The target is a bacterial HicB family antitoxin from a type II toxin-antitoxin system.

Target sequence: MIYAYPCDIAPDESGELVVTFPDVPEAITGGRDSVEALRLAADALSAALAGYVHDQRDIPQPSTASSDQEVIAVPAVITAKLALYSAMRSQNITESDLAGRLGASPSSVRKLTDPDRPSRIGELQEALDAVGCRLVIDVTAA

Starting minibinder: GPRIMKYKSQETEILALTTDDGDVYFLTRTPRMFFLKPDGKIIKLKDEKEYEEVVKEVIKIVNQ

Structure prediction before any mutation:
């Protein structure tokens, strides 16, 4: 499960940049230059995907990027939260059920799946393990 | 179900307004403000005043 989405970057009438995501239409942002626009795009994408979690919807599947598109990933902790949410949803595992598996409270599990709340990556790894998922982190050269 | 929803991150706020027919209007708020209509049309909003005016107009649509 990779939460990295293709985006289009184009100038508006003022010459500033606008970033849009074909797979996540509500994730719209912009910037003075590409550095600002891409940084704000990652934040907008995270906000939009959090909305899918709060609305109990399926997380949009990323399309394959064309050569003209940039690819934006959500932060690693957000990736783990979206993966946990999606795994629980597909397996019909409730927050109370997972809380029981972890020896934790249901409110602690809600925090783990909430992209708007902070969580430690180690706790997310334990939660993912408990739903039959293995968190793998890959770091590549830029 | 909910007609008005707000989603937030560190620098982004998204307001989603849903009509009874299921059409969704989005307003995004970063340092820049955008309005996304159900037909996919995107409008960059000039300032806070225009953002607030658009929100008021869409709320009228949602509540009709």
């Amino acid at each position: 499960m990779i939460y990295a989405y293709p985006c289009d970057i184009a100038p508006d009438e003022s010459g500033e940049l606008v970033v849009t995501f074909p797979d996540v239409p509500e994730a719209i942002t912009g910037g003075r230059d590409s550095v600002e626009a891409l940084r704000l795009a990652a934040d907008a994408l995270s906000a939009a995907l959090a909305g899918y979690v709060h609305d109990q919807r399926d997380i949009p599947q990323p399309s394959t990027a064309s050569s003209d598109q940039e690819v934006i990933a959500v932060p690693a902790v957000i990736t783990a939260k979206l993966a946990l949410y999606s795994a629980m949803r597909s397996q019909n595992i409730t927050e109370s059920d997972l809380a029981g598996r972890l020896g934790a409270s249901p409110s602690s599990v809600r925090k783990l799946t909430d992209p708007d709340r902070p969580s430690r990556i180690g706790e997310l790894q334990e939660a993912l393990d408990a739903v039959g998922c293995r968190l793998v982190i890959d770091v590549t050269a830029a | 179900g909910p007609r008005i929803m707000k989603y937030k991150s560190q620098e982004t706020e998204i307001l989603a307004l849903t009509t009874d027919d299921g059409d969704v209007y989005f307003l995004t708020r970063t340092p820049r403000m955008f309005f996304l209509k159900p037909d996919g049309k995107i409008i960059k909003l000039k300032d806070e005043k225009e953002y607030e005016e658009v929100v008021k107009e869409v709320i009228k649509i949602v509540n009709q």

All structures and binding outcomes here were computed, and none was measured.

The first step changed the binder's Phe34 to Leu, and honestly, the Phe34Leu mutant looked like a big step backward in predicted binding. From the fourth strand, Phe34 had rested against target Val18, Ile28 and Thr29. With Leu, no reliable complex emerged, suggesting that hydrophobicity could not replace a broad, flat ring.

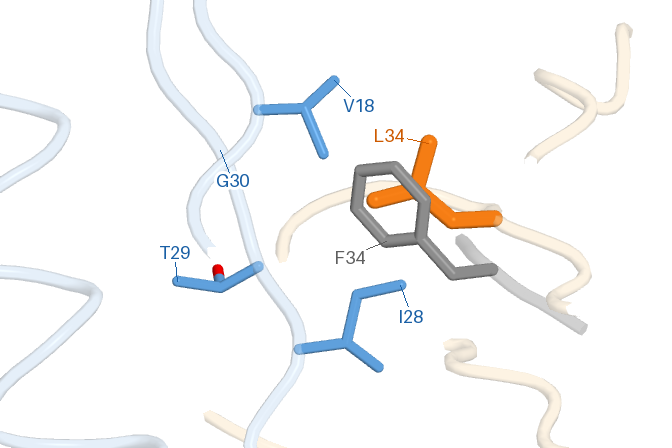
Phe34Leu beside target Val18, Ile28, Thr29 and Gly30, with the old side chain gray, the new one orange and target residues blue. These views use one predicted model apiece and draw its polar contacts as dashes; the text counts only contacts that most of the models share.

Following Phe34Ser, predicted binding was sharply reduced, and the starting design remained the template for further changes. Again the model could not place the binder convincingly. Small, polar Ser presumably left the patch around target Val18 and Ile28 uncovered.

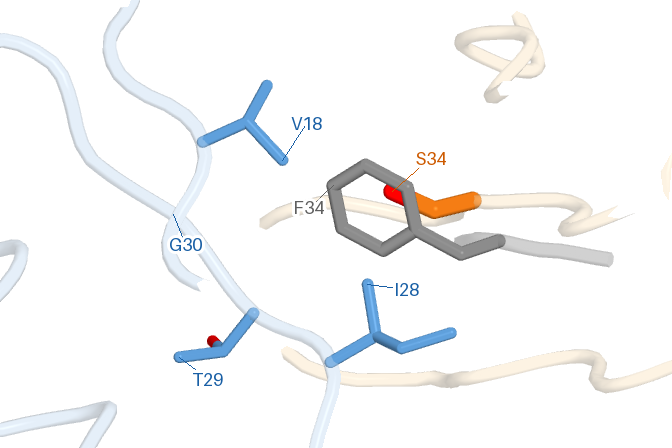
Phe34Ser with target Val18, Ile28, Thr29 and Gly30.

For Tyr7Lys with Pro31Met, the predicted outcome was a large loss of affinity. Tyr7, on the binder's first strand, had lain against target Gly51, while loop residue Pro31 touched target Leu40. The variant had no dependable pose. Losing either the flat ring or proline's rigidity could have been responsible.

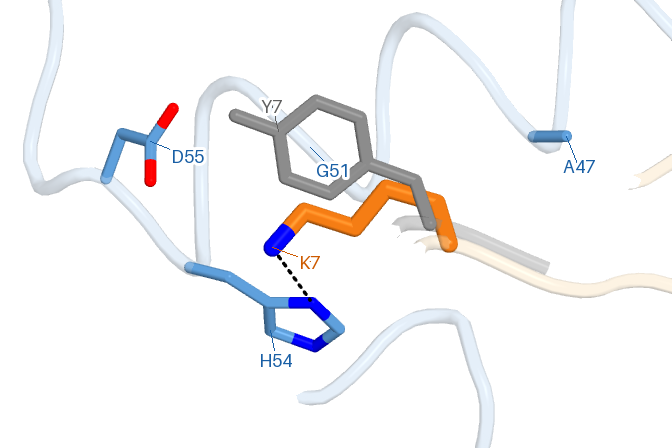
Tyr7Lys with target Ala47, Gly51, His54 and Asp55.

The Phe26Tyr plus Ile42Tyr mutant looked like an improvement in predicted binding and became the template. On the third strand, Tyr26 met target Glu26 just as Phe had. On the fifth, Tyr42 kept the contact with target Ile28 and also reached Val18. Binder Thr28 now packed against Ile28 and moved its hydrogen bond from that residue's backbone to Glu26's, while binder Gln10 lost its backbone bond to target Asp43. Wider hydrophobic coverage was a plausible explanation, though this step could not separate the changes.

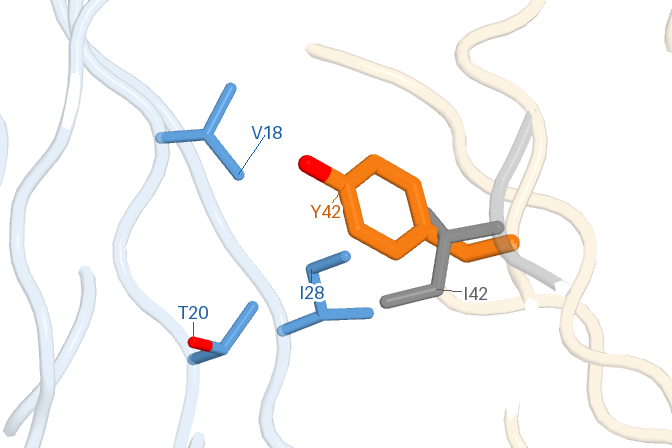
Ile42Tyr with target Val18, Thr20 and Ile28.

After Thr30Leu, modelled binding was much weaker. This binder loop residue had touched target Thr29, but Leu found no lasting partner, and binder Thr28 lost its hold on target Glu26 and Ile28. The loop probably needed something compact and polar.

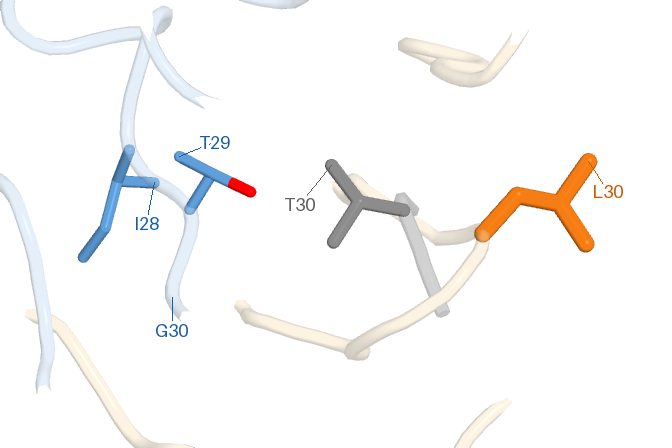
Thr30Leu with target Ile28, Thr29 and Gly30.

Gly1Met gave no real change in predicted affinity and was not kept. Neither residue at the binder's N-terminus made steady contact with the target.

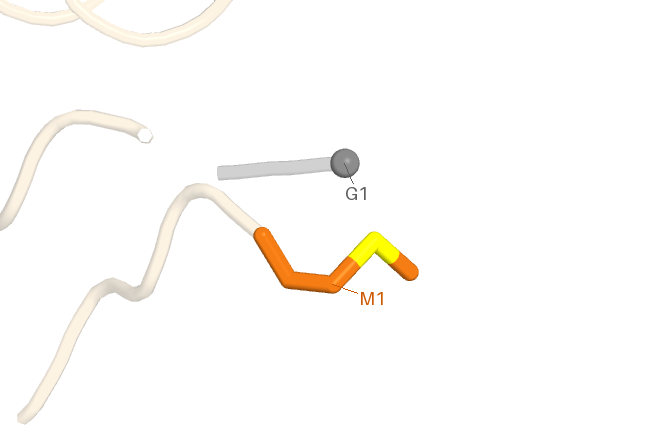
Gly1Met, with the old binder laid onto the new pose and no target residue near enough to draw.

The Tyr42Ile reversion looked like a step backward in predicted binding. Ile still touched target Ile28 but no longer reached Val18, and binder Gln10 and Thr28 returned to their original contacts. Since Tyr26 was still present, this showed that Tyr42 itself contributed, probably by spanning the hydrophobic patch. The template kept it.

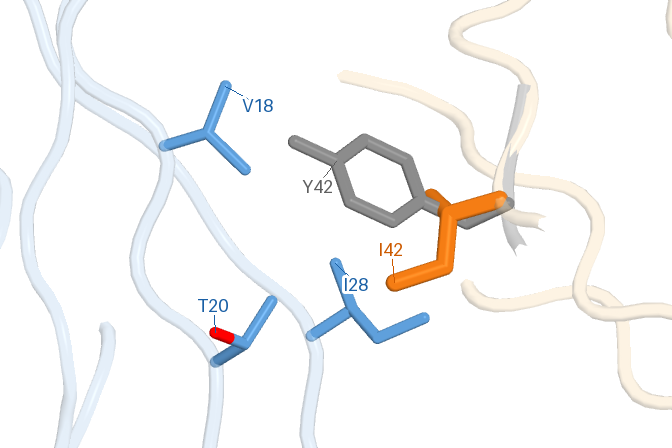
Tyr42Ile with target Val18, Thr20 and Ile28.

Following Ser9Gly and Met33Leu, predicted binding fell steeply, leaving no trustworthy pose. Ser9, on the first strand, had hydrogen-bonded to target Asp43 and touched Ala47, whereas Met33, on the fourth, had no steady target contact. Gly removes the hydroxyl and can loosen a strand, which made it the likelier cause, although neither change was tried alone.

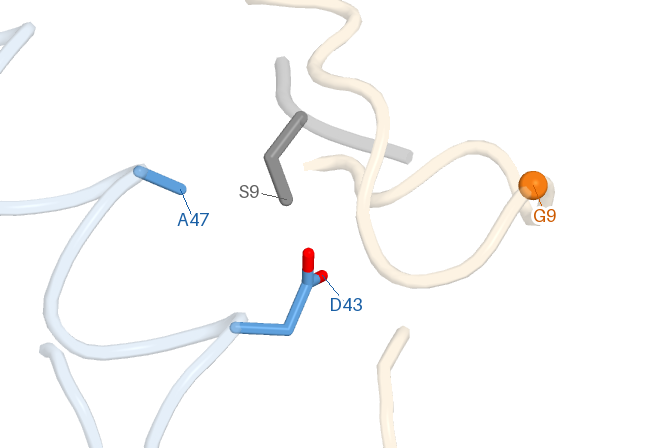
Ser9Gly beside target Asp43 and Ala47, with the variant laid onto the earlier design's pose.

For Glu11Arg with Phe34His, the prediction was a large loss of affinity. In the loop after the binder's first strand, Arg11 replaced a salt bridge to target Arg39 with a like-charge encounter, while keeping the Leu40 contact and the backbone bond to Asp43. The smaller, more polar His34 touched target Ile28 and Thr29 but lost Val18 and Gly30. Binder Thr28 also lost its hydrogen bond, though Tyr42 gained target Thr20. Either change could have hurt.

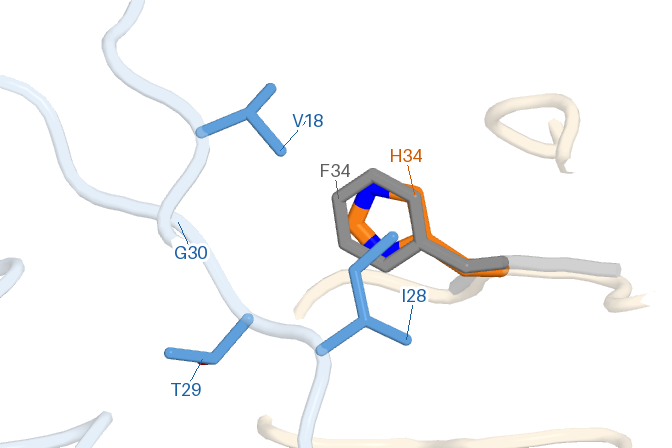
Phe34His with target Val18, Ile28, Thr29 and Gly30.

Honestly, Phe34Tyr looked like a wash in the prediction, so Phe stayed. Tyr preserved the packing against target Val18, Ile28 and Thr29 and hydrogen-bonded to the Gly30 backbone. The shared six-membered ring seemed to be what mattered, with the extra bond bringing no evident benefit.

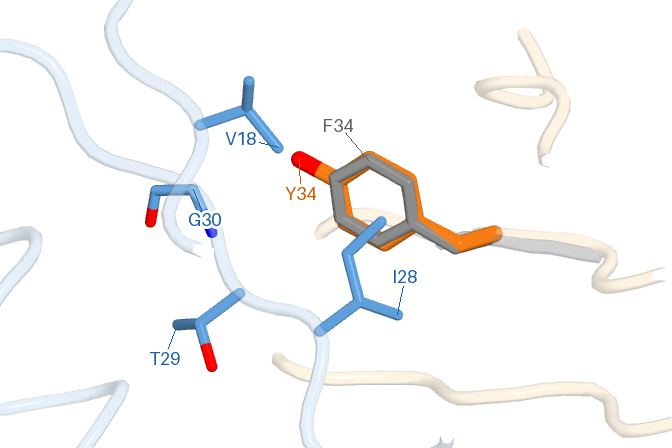
Phe34Tyr with target Val18, Ile28, Thr29 and Gly30.

With Glu11Phe, computed binding was essentially unaltered, and the template stood. The salt bridge to target Arg39 disappeared, as did binder Pro31's contact with target Leu40. Phe lay against Leu40 and Asp43, and the backbone bond to Asp43 survived. Either the new packing compensated or the salt bridge had been worth little.

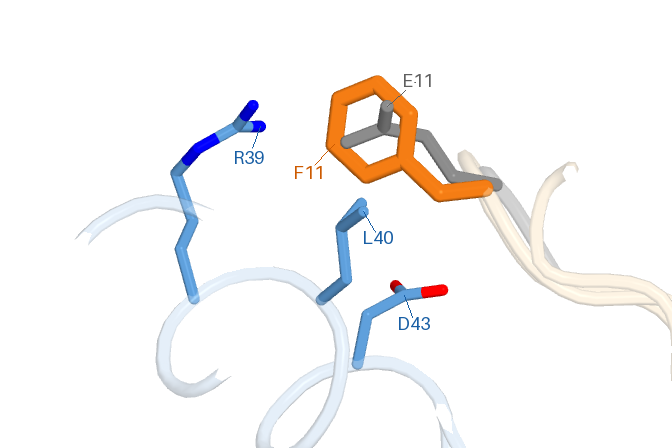
Glu11Phe with target Arg39, Leu40 and Asp43.

Combining Glu11Lys and Phe34Leu brought a large predicted loss of affinity. No credible complex formed to show what replaced Glu11's salt bridge or Phe34's packing. Leu34 alone had been very damaging in the starting design, so it was the obvious suspect.

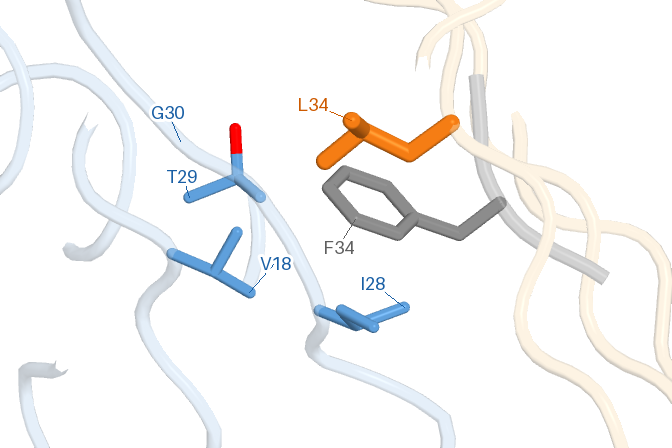
Phe34Leu with target Val18, Ile28, Thr29 and Gly30.

Glu11Lys by itself looked like a wash for predicted binding and was not carried forward. Lys kept the contact with target Leu40 and the backbone bond to Asp43, while the Arg39 salt bridge and binder Pro31's contact with Leu40 were lost. Tolerance of a charge reversal suggested that the salt bridge was dispensable. It also pointed to position 34 in the previous step and, less directly, in the Glu11Arg and Phe34His pair.

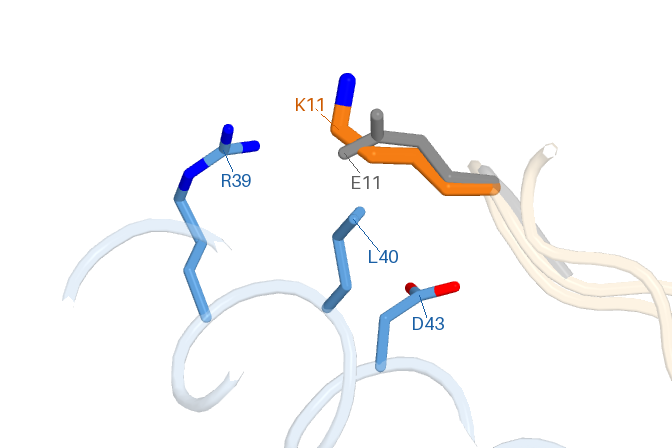
Glu11Lys with target Arg39, Leu40 and Asp43.

Following Arg32His, predicted binding was enhanced, and this became the template. The binder's loop Arg had formed salt bridges with target Glu16 and Glu36. His gave those up but hydrogen-bonded to Glu36 and stayed against target Gly30 and Gly31, while binder Gln10 regained its backbone bond to target Asp43. A compact polar ring may have fitted this glycine surface better. It may also have eased repulsion from the target's own Arg32, which lay close by in the starting design.

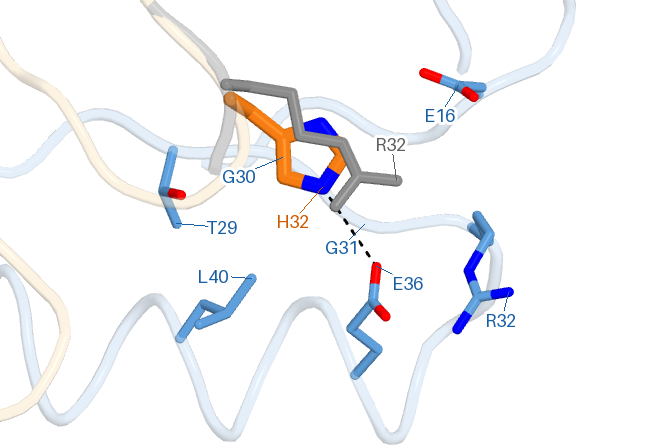
Arg32His with target Glu16, Thr29, Gly30, Gly31, Arg32, Glu36 and Leu40.

For Tyr7Gln with Thr28Tyr, the predicted outcome was a large loss of affinity, with no well-defined pose. In the template, Tyr7 had covered target Gly51 and His54 and hydrogen-bonded to Asp55. Thr28, on the third strand, had fitted against target Ile28 and bonded to the Glu26 backbone. Gln may have left the helix uncovered, or the bulky Tyr28 may have crowded the interface.

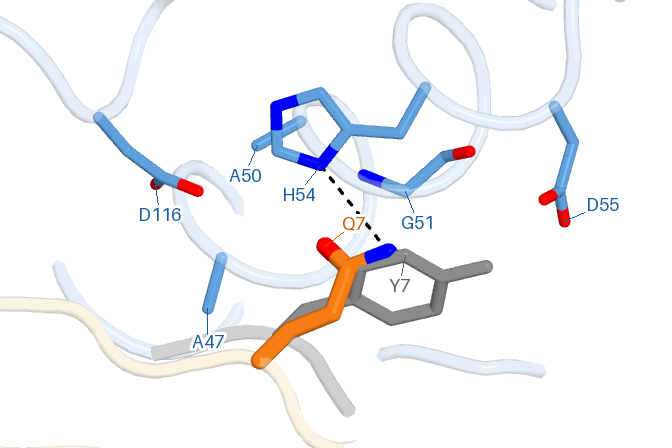
Tyr7Gln with target Ala47, Ala50, Gly51, His54, Asp55 and Asp116.

The Gln10Lys plus Lys44Arg mutant looked like an improvement in modelled binding and took over as the template. Loop residue Lys10 made the same backbone bond to target Asp43 as Gln. On the fifth strand, Arg44 kept the salt bridges to target Asp12 and Glu16 and added a hydrogen bond to the Leu17 backbone. Arginine's branched tip suits such a cluster of acceptors, but extra positive charge near this acidic surface from Lys10 could also have helped.

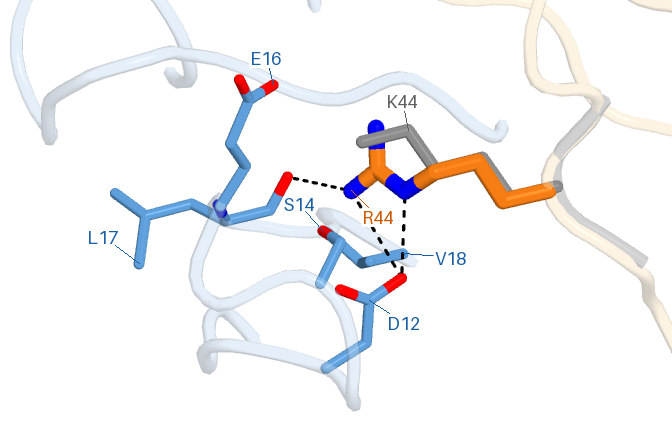
Lys44Arg with target Asp12, Ser14, Glu16, Leu17 and Val18.

After His32Val, predicted binding was reduced, so His stayed. Val touched only target Gly30, losing Gly31 and the hydrogen bond to Glu36. Being smaller than Arg was apparently insufficient, and the position seemed to benefit from a side chain with some reach and a polar group.

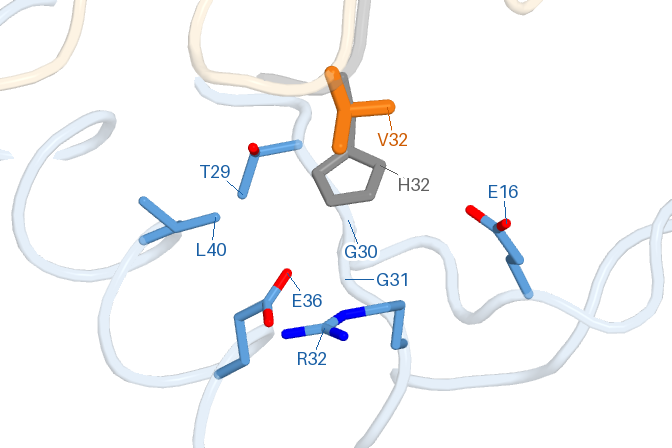
His32Val with target Glu16, Thr29, Gly30, Gly31, Arg32, Glu36 and Leu40.

The best design overall carried Gln10Lys, Phe26Tyr, Arg32His, Ile42Tyr and Lys44Arg. It had a confidently modelled interface and was predicted to bind far better than the starting design.

Final sequence: GPRIMKYKSKETEILALTTDDGDVYYLTRTPHMFFLKPDGKYIRLKDEKEYEEVVKEVIKIVNQ

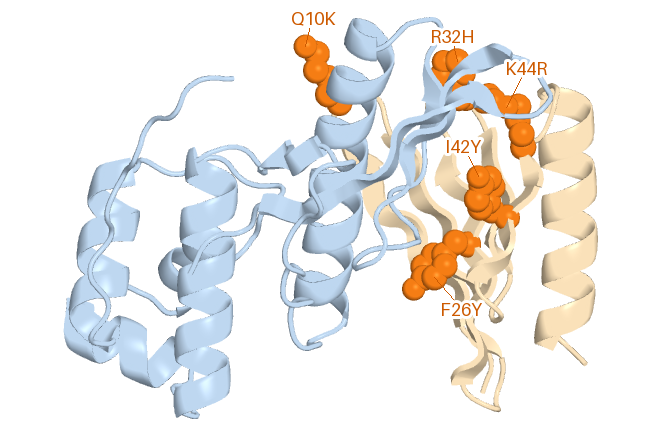
The final complex, with the target pale blue, the binder pale orange and side chains that differ from the start as orange spheres.

For this target, the predictions favored aromatic cover over the strand surface around Val18, Ile28 and Thr29, supplied by Phe or Tyr at binder position 34 and Tyr at 42. They also favored His at 32, against the target's glycine pair and Glu36, and Thr at 30. Arg44 facing target Asp12 and Glu16 was favored together with Lys10, without either being tested alone.

Along the target helix, binder residues 9 to 12 hydrogen-bonded to Asp43, largely through their backbone, which may explain why position 11 accepted Glu, Phe or Lys. Binder Thr12 and Ile14, never varied, covered target Ala44, Ala47 and Ala48. Tyr7, Ser9 and Thr28 looked worth preserving, though they were only changed in pairs. The changes the predictions most clearly argued against were Leu or Ser at 34, Leu at 30, Ile at 42 and Val at 32.